The starting design is an antibody Fv modelled against an acyl carrier protein from Actinomycetes.

Target: MAQTEQEILAGLAEIINEETGLEPAEVQPEKSFTEDLDIDSLSMMTIVVNAEEKFDVRIPDDDVKNLSTVGDAVSYIKGAQG

Starting design: VH: EVKLEESGGGLVQPGGSMKLSCAASGFNFGLHYMDWVRQSPEKGLEWVAEITNKIKNHAIHYAESVKGRFTVSRDDSKSSVYLQMNSLRAEDTGIYYCSGNTWAYWGQGTLVTVSA VL: QVVLTQSPGIMSASPGEKVTITCSASSSVSSNYWFQQKPGTSPKLWIYSGEILASGVPARFRGSGSGTSYSLTISRMEAEDAATYYCQQDDEESFTFGGGTKLEIK

Here is the predicted structure of the unmutated complex.
């Protein structure tokens, strides 16, 4: 089921909040997972697994390394949805 | 630092053609959908076209007002998106912006004037 | 096609005054953005998801609403808030902007 960018961003912000405690409002498209949000690689793995389940998409490990910002992830997920 | 820079605007006669370019840097361009938005005093902001990413096979969507006349394309190796405008009309006059990353990034715009 | 109607088209407010700008959609929408634009500059994303302030936006701004009715509120008007504000809706394969609200300082 295709979702809007805002719906994907909101769901991703929720996942990040549950994993890290960061407020959803801090999760904005231009923010870097590592540099701005201080998300380590283990938390990133959990976030990706939960995003795959929530959005019904696959995000291969080789592609995860290219997701530097929240916006990268949102765009990837939107592109991967039917 | 993220930058989007439009170019290629100018004066053109009705029925003419023009190609706009948008050069991007500072973000992972190939993953992002890119949009063209135009602005005129009469209509304000008006979405024109969107080109998706490689994962969505670069699918393209157009506003009804430009379908059949405008063609959007991208070259991920050059981090660039283009808008080919044909059969231009006076109502196509405006400032053309490229935008990306869920509307977070905008260029400065390039002026297109369609006048006899 | 969703039609977005902004109200008012133009308004003035004194410093410190509460300002509310509305955006009505012709049908229910799932996404709502607000943009601020000052003369001679490109639009800036101001509020997304109807209520989340973009980076750098002052806390006096608030977005609210859902369905067919959205609003942008400034709790206390400041001179720098004078600008044109546009609402925008994301309709999966297309996008619609409202006509804009020009907010002037008194």
């Amino acid at each position: 089921m295709a979702q809007t960018e805002q719906e994907i961003l909101a769901g991703l912000a929720e996942i990040i909040n549950e994993e890290t405690g960061l407020e959803p409002a801090e999760v904005q498209p231009e923010k870097s997972f590592t540099e701005d949000l201080d998300i380590d690689s283990l938390s990133m793995m959990t976030i990706v697994v939960n995003a795959e389940e929530k959005f019904d998409v696959r995000i291969p490990d080789d592609d995860v390394k290219n997701l530097s910002t929240v916006g990268d992830a949102v765009s990837y997920i939107k592109g991967a949805q039917g | 630092e993220v930058k989007l820079e439009e170019s290629g605007g100018g004066l053109v006669q009705p029925g003419g053609s023009m190609k706009l370019s948008c050069a991007a840097s500072g973000f992972n361009f190939g993953l992002h959908y890119m949009d063209w938005v135009r602005q005129s005093p009469e209509k304000g902001l008006e979405w024109v076209a969107e080109i998706t990413n490689k994962i969505k096979n670069h699918a393209i969507h157009y506003a009804e007002s430009v379908k059949g006349r405008f063609t959007v394309s991208r070259d991920d190796s050059k981090s660039s998106v283009y808008l080919q405008m044909n059969s231009l009309r006076a109502e196509d006059t405006g400032i053309y912006y490229c935008s990306g990353n869920t509307w977070a990034y905008w260029g400065q715009g390039t002026l297109v004037t369609v006048s006899a | 096609q969703v039609v977005l109607t902004q109200s008012p088209g133009i308004m003035s407010a004194s410093p410190g005054e509460k300002v509310t700008i509305t955006c009505s959609a012709s049908s229910s929408v799932s996404s709502n953005y607000w943009f601020q634009q000052k003369p001679g500059t490109s639009p800036k994303l101001w509020i997304y998801s109807g209520e989340i302030l973009a980076s750098g936006v002052p806390a006096r701004f608030r977005g609210s609403g859902s369905g067919t009715s959205y609003s942008l509120t400034i709790s206390r008007m400041e001179a720098e808030d004078a600008a044109t504000y546009y609402c925008q809706q994301d309709d999966e394969e297309s996008f619609t902007f409202g006509g804009g609200t020009k907010l002037e300082i008194k």

H: and L: mark the binder's heavy and light chains, each numbered sequentially rather than by an antibody scheme; unprefixed residues are the target's. CDR-H1 and CDR-H2 lie along the target's helix from G71 to A80, while CDR-H3 meets E5 and the loop residue P29. The light chain covers the N-terminal region around T4 and Q6 and reaches across to Q28. All structures and binding effects here come from computation, not measurement.

## Candidate 1: H:K56N

What H:K56N does, basically, is sharply reduce predicted binding. The CDR-H2 lysine rests on G79 and hydrogen-bonds to the Q81 backbone. With asparagine, the model finds no reliable placement for the binder, so contacts cannot explain the drop. Lysine stays.

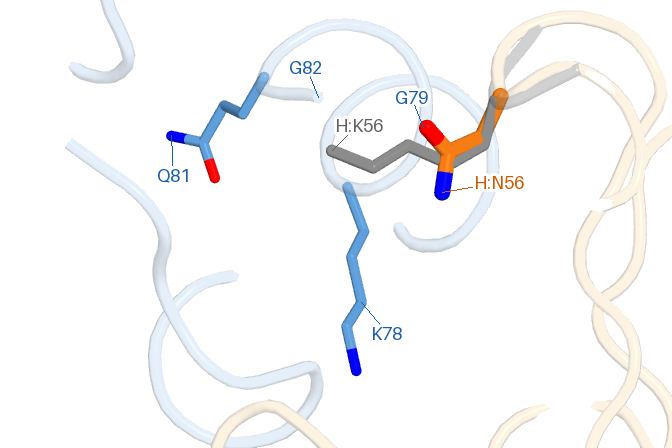
H:K56N near G79 and Q81, with the old side chain gray, the new one orange and target residues blue. These views use one predicted model apiece and draw its polar contacts as dashes; some don't hold up in repeat predictions, and the text doesn't count them.

## Candidate 2: H:A104F

Summary for H:A104F: a predicted improvement. Alanine at this CDR-H3 position makes no lasting contact, whereas phenylalanine lies against P29 and E30. The added buried surface plausibly outweighs a lost hydrogen bond between L:S31 and T4. The edit is carried forward.

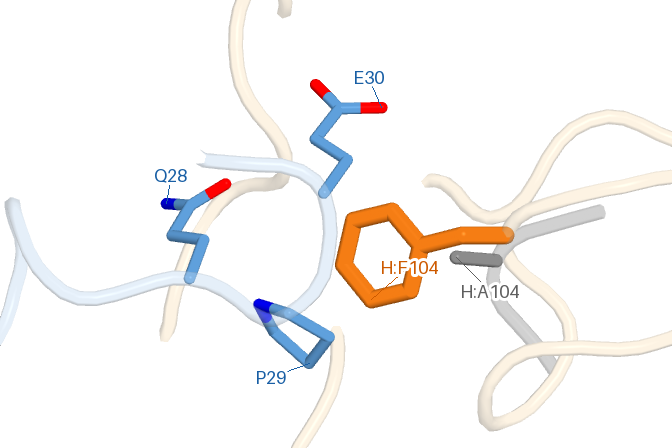
H:A104F beside Q28, P29 and E30.

## Candidate 3: H:Y105D

In the model, H:Y105D renders the binder less sticky than the best design so far. The CDR-H3 tyrosine only grazes E30; aspartate holds no contact, and H:N101 stops packing against P29. A negative charge near E30 may be unwelcome. Tyrosine stays.

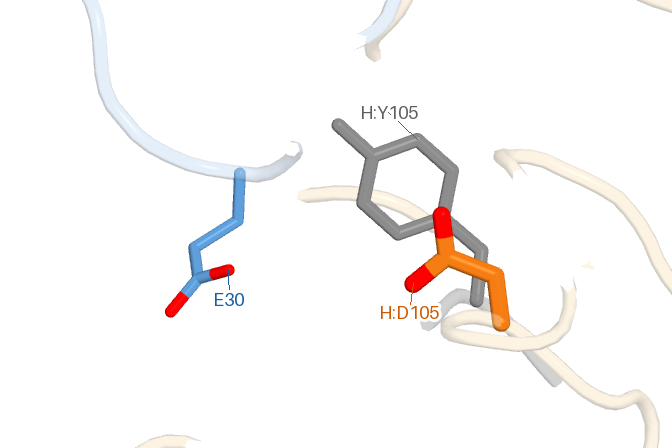
H:Y105D near E30.

## Candidate 4: H:F104Q/L:S49Q

Within the binder, the H:F104Q/L:S49Q change greatly decreases predicted affinity. H:Q104 still touches P29 and hydrogen-bonds to E30, while L:Q49 in CDR-L2 reaches Q6 and A10. Elsewhere, H:N101 loses its packing on P29 and L:S55 its bond to K31. Neither edit can be blamed individually, and both are dropped.

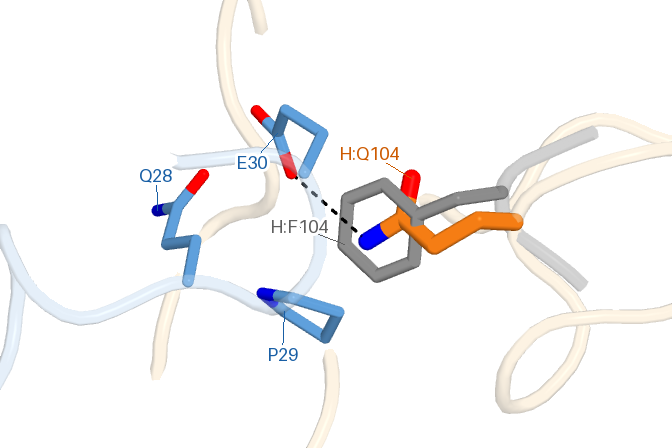
H:F104Q beside Q28, P29 and E30.

## Candidate 5: L:D90E/L:E92L

Swapping in L:D90E/L:E92L is predicted to make a stronger binder. In CDR-L3, L:D90 merely brushes T4. The longer glutamate lies against T4 and E5, bonds to the E5 backbone and forms a salt bridge with K78, despite approaching E5's negative charge. Leucine turns the idle L:92 position into a contact with A2, Q3 and T4. Either edit could be responsible, and both are carried forward.

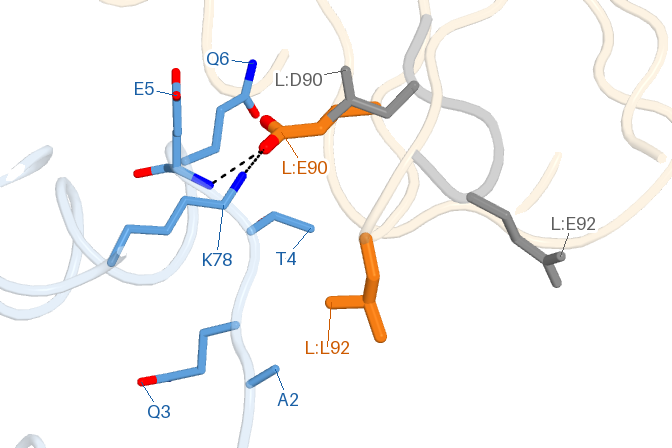
L:D90E/L:E92L with A2 through Q6 and K78.

## Candidate 6: H:F104T

What H:F104T does, basically, is leave predicted binding about as it was. Phenylalanine now spans Q28, P29 and E30; threonine keeps only P29, which H:T102 also comes to touch. The ring therefore seems dispensable in this background, but without a gain, phenylalanine stays.

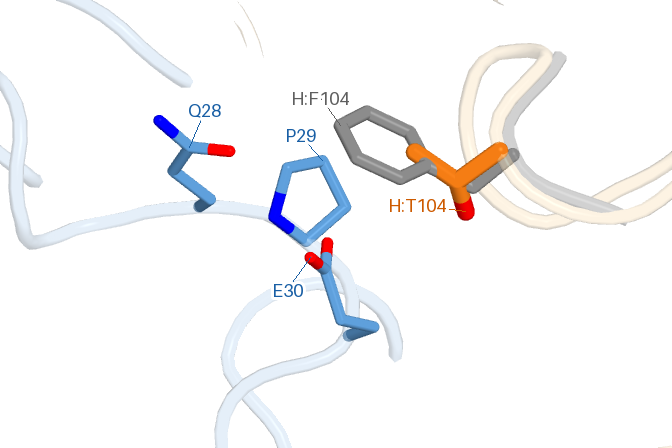
H:F104T beside Q28, P29 and E30.

## Candidate 7: H:K56N

Summary for H:K56N on the best design so far: a neutral change in predicted binding. Asparagine gives up the Q81 bond but touches G79 and bonds to its backbone. The contrast with candidate 1 suggests that the effect depends on the rest of the interface. Lysine is retained.

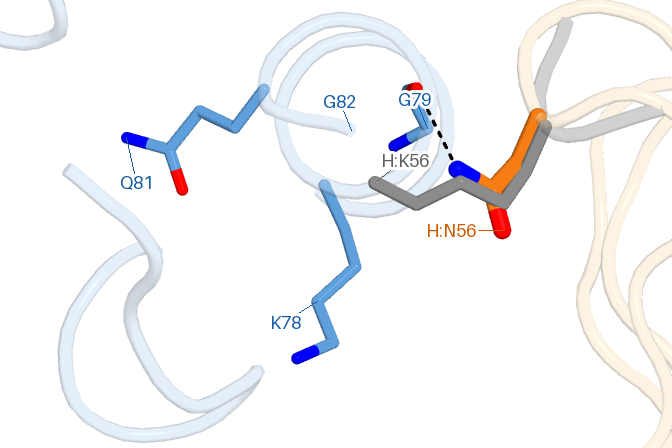
H:K56N near K78, G79 and Q81.

## Candidate 8: L:E90L

L:E90L renders the modelled binder less sticky toward the target. Leucine scarcely reaches E5 and can form neither the backbone hydrogen bond nor the K78 salt bridge; H:T102 also loses its bond to E5. Glutamate's polar contacts appear worth the nearby like charge, so it stays.

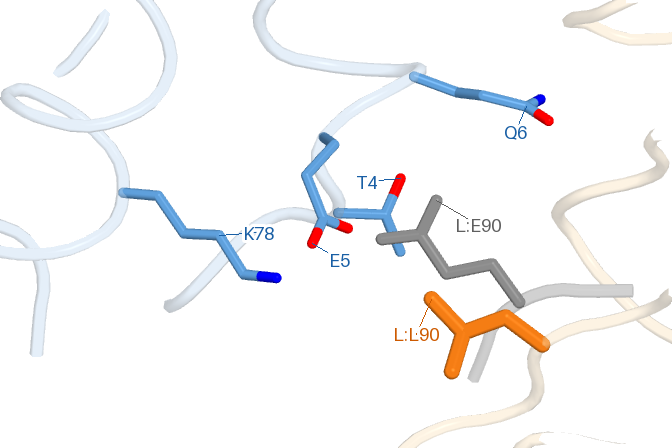
L:E90L among T4, E5, Q6 and K78.

## Candidate 9: H:N101K

The H:N101K change greatly decreases the binder's predicted affinity. Asparagine in CDR-H3 sits against P29, whereas lysine touches T69 instead, and the neighbouring H:T102 loses its E5 bond. A long, charged side chain probably fits poorly here. Asparagine stays.

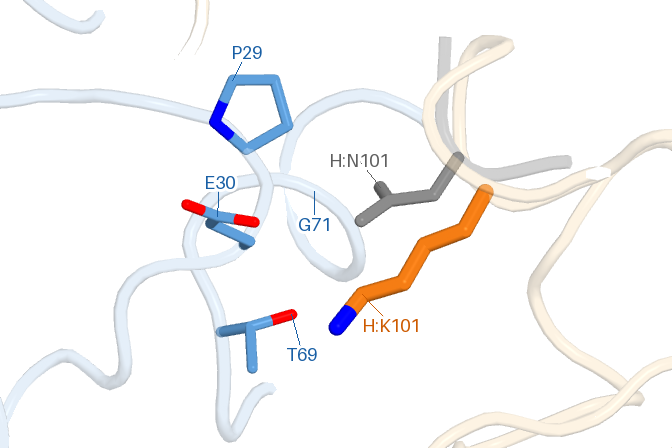
H:N101K with P29, E30, T69 and G71.

## Candidate 10: H:H32Y

Swapping in H:H32Y is expected to leave a weaker binder. The CDR-H1 histidine rests on G71 and bonds to D72. Tyrosine keeps these and adds T69 and S75, but H:L31 loses contact with N66 and H:N101 its packing on P29. The larger ring may gain contacts at its neighbours' expense. Histidine stays.

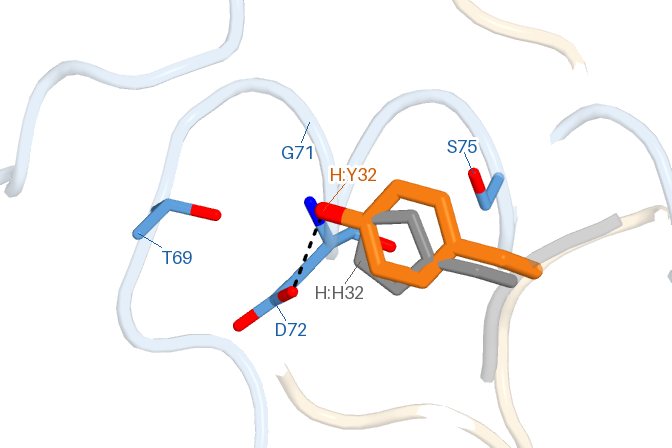
H:H32Y among T69, G71, D72 and S75.

## Candidate 11: H:Y105E

What H:Y105E does, basically, is reduce predicted binding. Glutamate loses tyrosine's light touch on E30, and the H:T102 bond to E5 disappears. Both acids have now weakened the prediction here, which fits repulsion by E30, though losing the ring could also matter. Tyrosine stays.

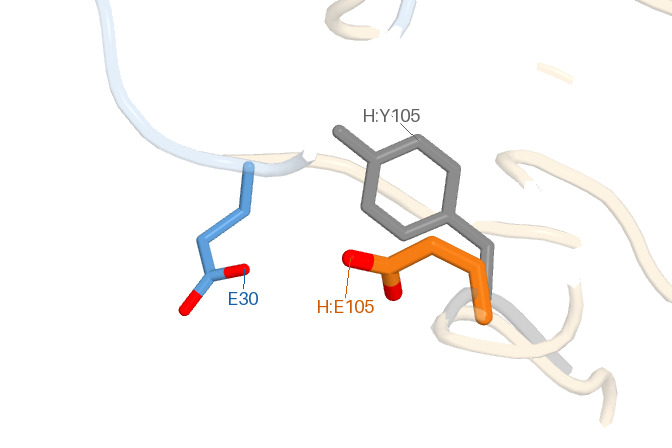
H:Y105E near E30.

## Candidate 12: H:T102L

Summary for H:T102L: a predicted improvement. Threonine in CDR-H3 offers a hydrogen bond to E5; leucine instead nestles among E5, L9, P29 and V74. Covering this largely nonpolar patch likely repays the lost bond. L:Y48 and L:S49 also gain bonds to Q28 and Q6, respectively. This becomes the best design so far.

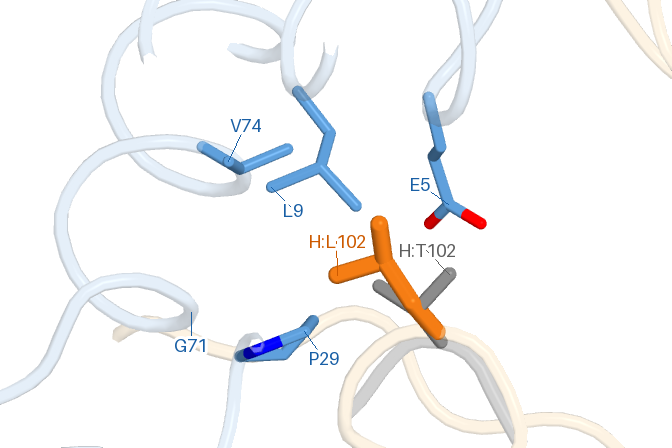
H:T102L among E5, L9, P29 and V74.

## Candidate 13: L:D91W

In the model, L:D91W renders the binder about as sticky as before. Aspartate and tryptophan at this CDR-L3 position both just skim T4, so the extra bulk apparently finds little to cover. The edit is not kept.

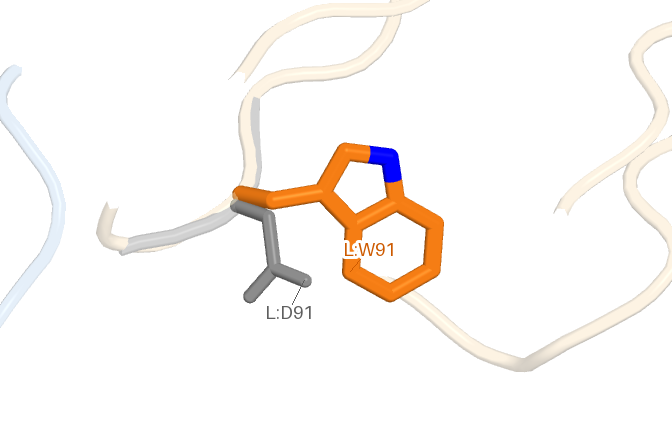
L:D91W, with no target residue near enough to draw.

## Candidate 14: H:F104S/L:N32L

Within the binder, the H:F104S/L:N32L change hardly alters predicted affinity. Serine gives up phenylalanine's spread over Q28 to E30 and only grazes P29. In CDR-L1, L:32 bonds to Q6 through its own backbone, which leucine preserves. New backbone bonds from L:S31 and L:L92 may offset the lost packing. Neither edit is kept.

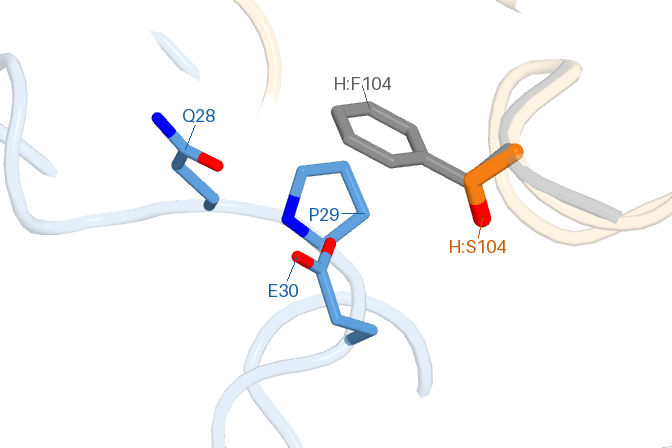
H:F104S beside Q28, P29 and E30.

## Candidate 15: H:I55L/L:S49D

Swapping in H:I55L/L:S49D should leave a roughly equal binder, by prediction. Leucine in CDR-H2 keeps isoleucine's contacts with Y76 and G79 but loses A80. L:D49 retains the backbone bond to Q6 and trades serine's side-chain bond for packing. These modest exchanges are not carried forward.

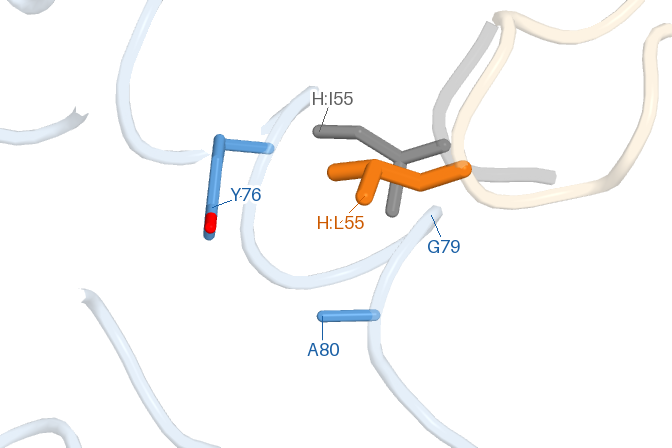
H:I55L beside Y76, G79 and A80.

## Candidate 16: H:M34I/H:K56N

What H:M34I/H:K56N does, basically, is leave predicted binding near its previous level. Neither methionine nor isoleucine at H:34 in CDR-H1 engages the target. H:N56 keeps G79 but loses Q81, again suggesting that lysine's bond is not essential in these later designs. Both edits are set aside.

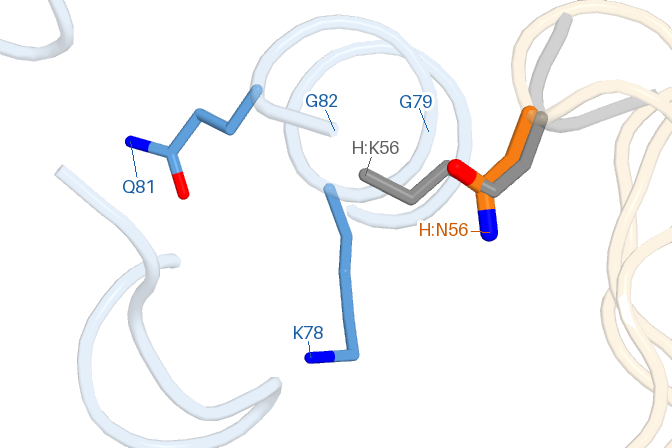
H:K56N near K78, G79 and Q81.

## Candidate 17: H:Y33F/L:L92R

Summary for H:Y33F/L:L92R: a neutral change in the prediction. Phenylalanine in CDR-H1 still lies on K78 and G79 but lacks the hydroxyl that bonds to their backbones. Arginine loses leucine's contacts with A2 through T4. The contacts do not explain why these losses cost so little. The pair is not kept.

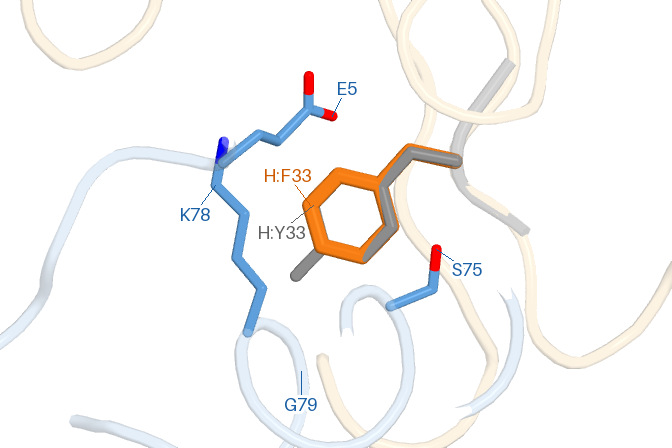
H:Y33F with E5, S75, K78 and G79.

## Candidate 18: H:L31Y/L:L53N

As modelled, H:L31Y/L:L53N renders the binder no more or less sticky to speak of. In CDR-H1, leucine touches N66 and D72; tyrosine bonds to D63 and N66 and reaches L67 and Y76. In CDR-L2, L:53 keeps its backbone bond to Q28. Packing lost at H:F104 and L:L92 may cancel any gain. Neither edit is kept.

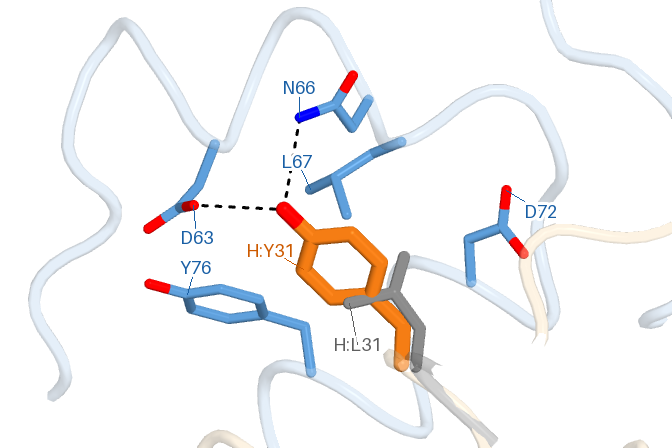
H:L31Y among D63, N66, L67, D72 and Y76.

## What the target favors

The best design overall is candidate 12, carrying H:T102L/H:A104F/L:D90E/L:E92L. Its modelled interface is confident, and it is predicted to bind far better than the start.

Final design: VH: EVKLEESGGGLVQPGGSMKLSCAASGFNFGLHYMDWVRQSPEKGLEWVAEITNKIKNHAIHYAESVKGRFTVSRDDSKSSVYLQMNSLRAEDTGIYYCSGNLWFYWGQGTLVTVSA VL: QVVLTQSPGIMSASPGEKVTITCSASSSVSSNYWFQQKPGTSPKLWIYSGEILASGVPARFRGSGSGTSYSLTISRMEAEDAATYYCQQEDLESFTFGGGTKLEIK

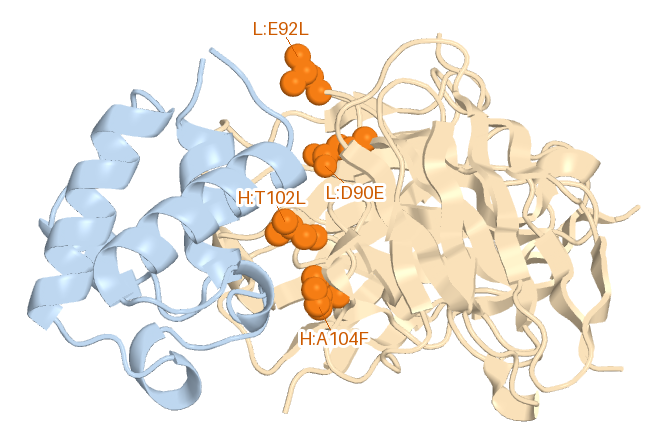
The final complex, with the target pale blue, the binder pale orange and side chains changed from the start as orange spheres.

The predictions favor a nonpolar side chain at H:102, where leucine covers L9, P29 and V74. Phenylalanine at H:104 improves on alanine, although smaller residues are tolerated in later designs. At L:90 they favor glutamate over leucine, probably for its polar reach to the backbone of E5 and Q6, since the K78 salt bridge is absent from the final model. Leucine at L:92 covers A2 through T4, but its separate contribution is unproven.

Around these, the predictions favor keeping the compact H:N101 against P29 and H:H32 against G71 and D72. H:Y33, H:I55 and H:K56 cover the helix end near G79, while the light chain holds Q6 and Q28, often through backbone bonds that tolerate other side chains. They disfavor acids at H:105 near E30, lysine at H:101, tyrosine at H:32 and the H:F104Q/L:S49Q pair. Added contacts appear most useful when they leave the neighbouring ones intact.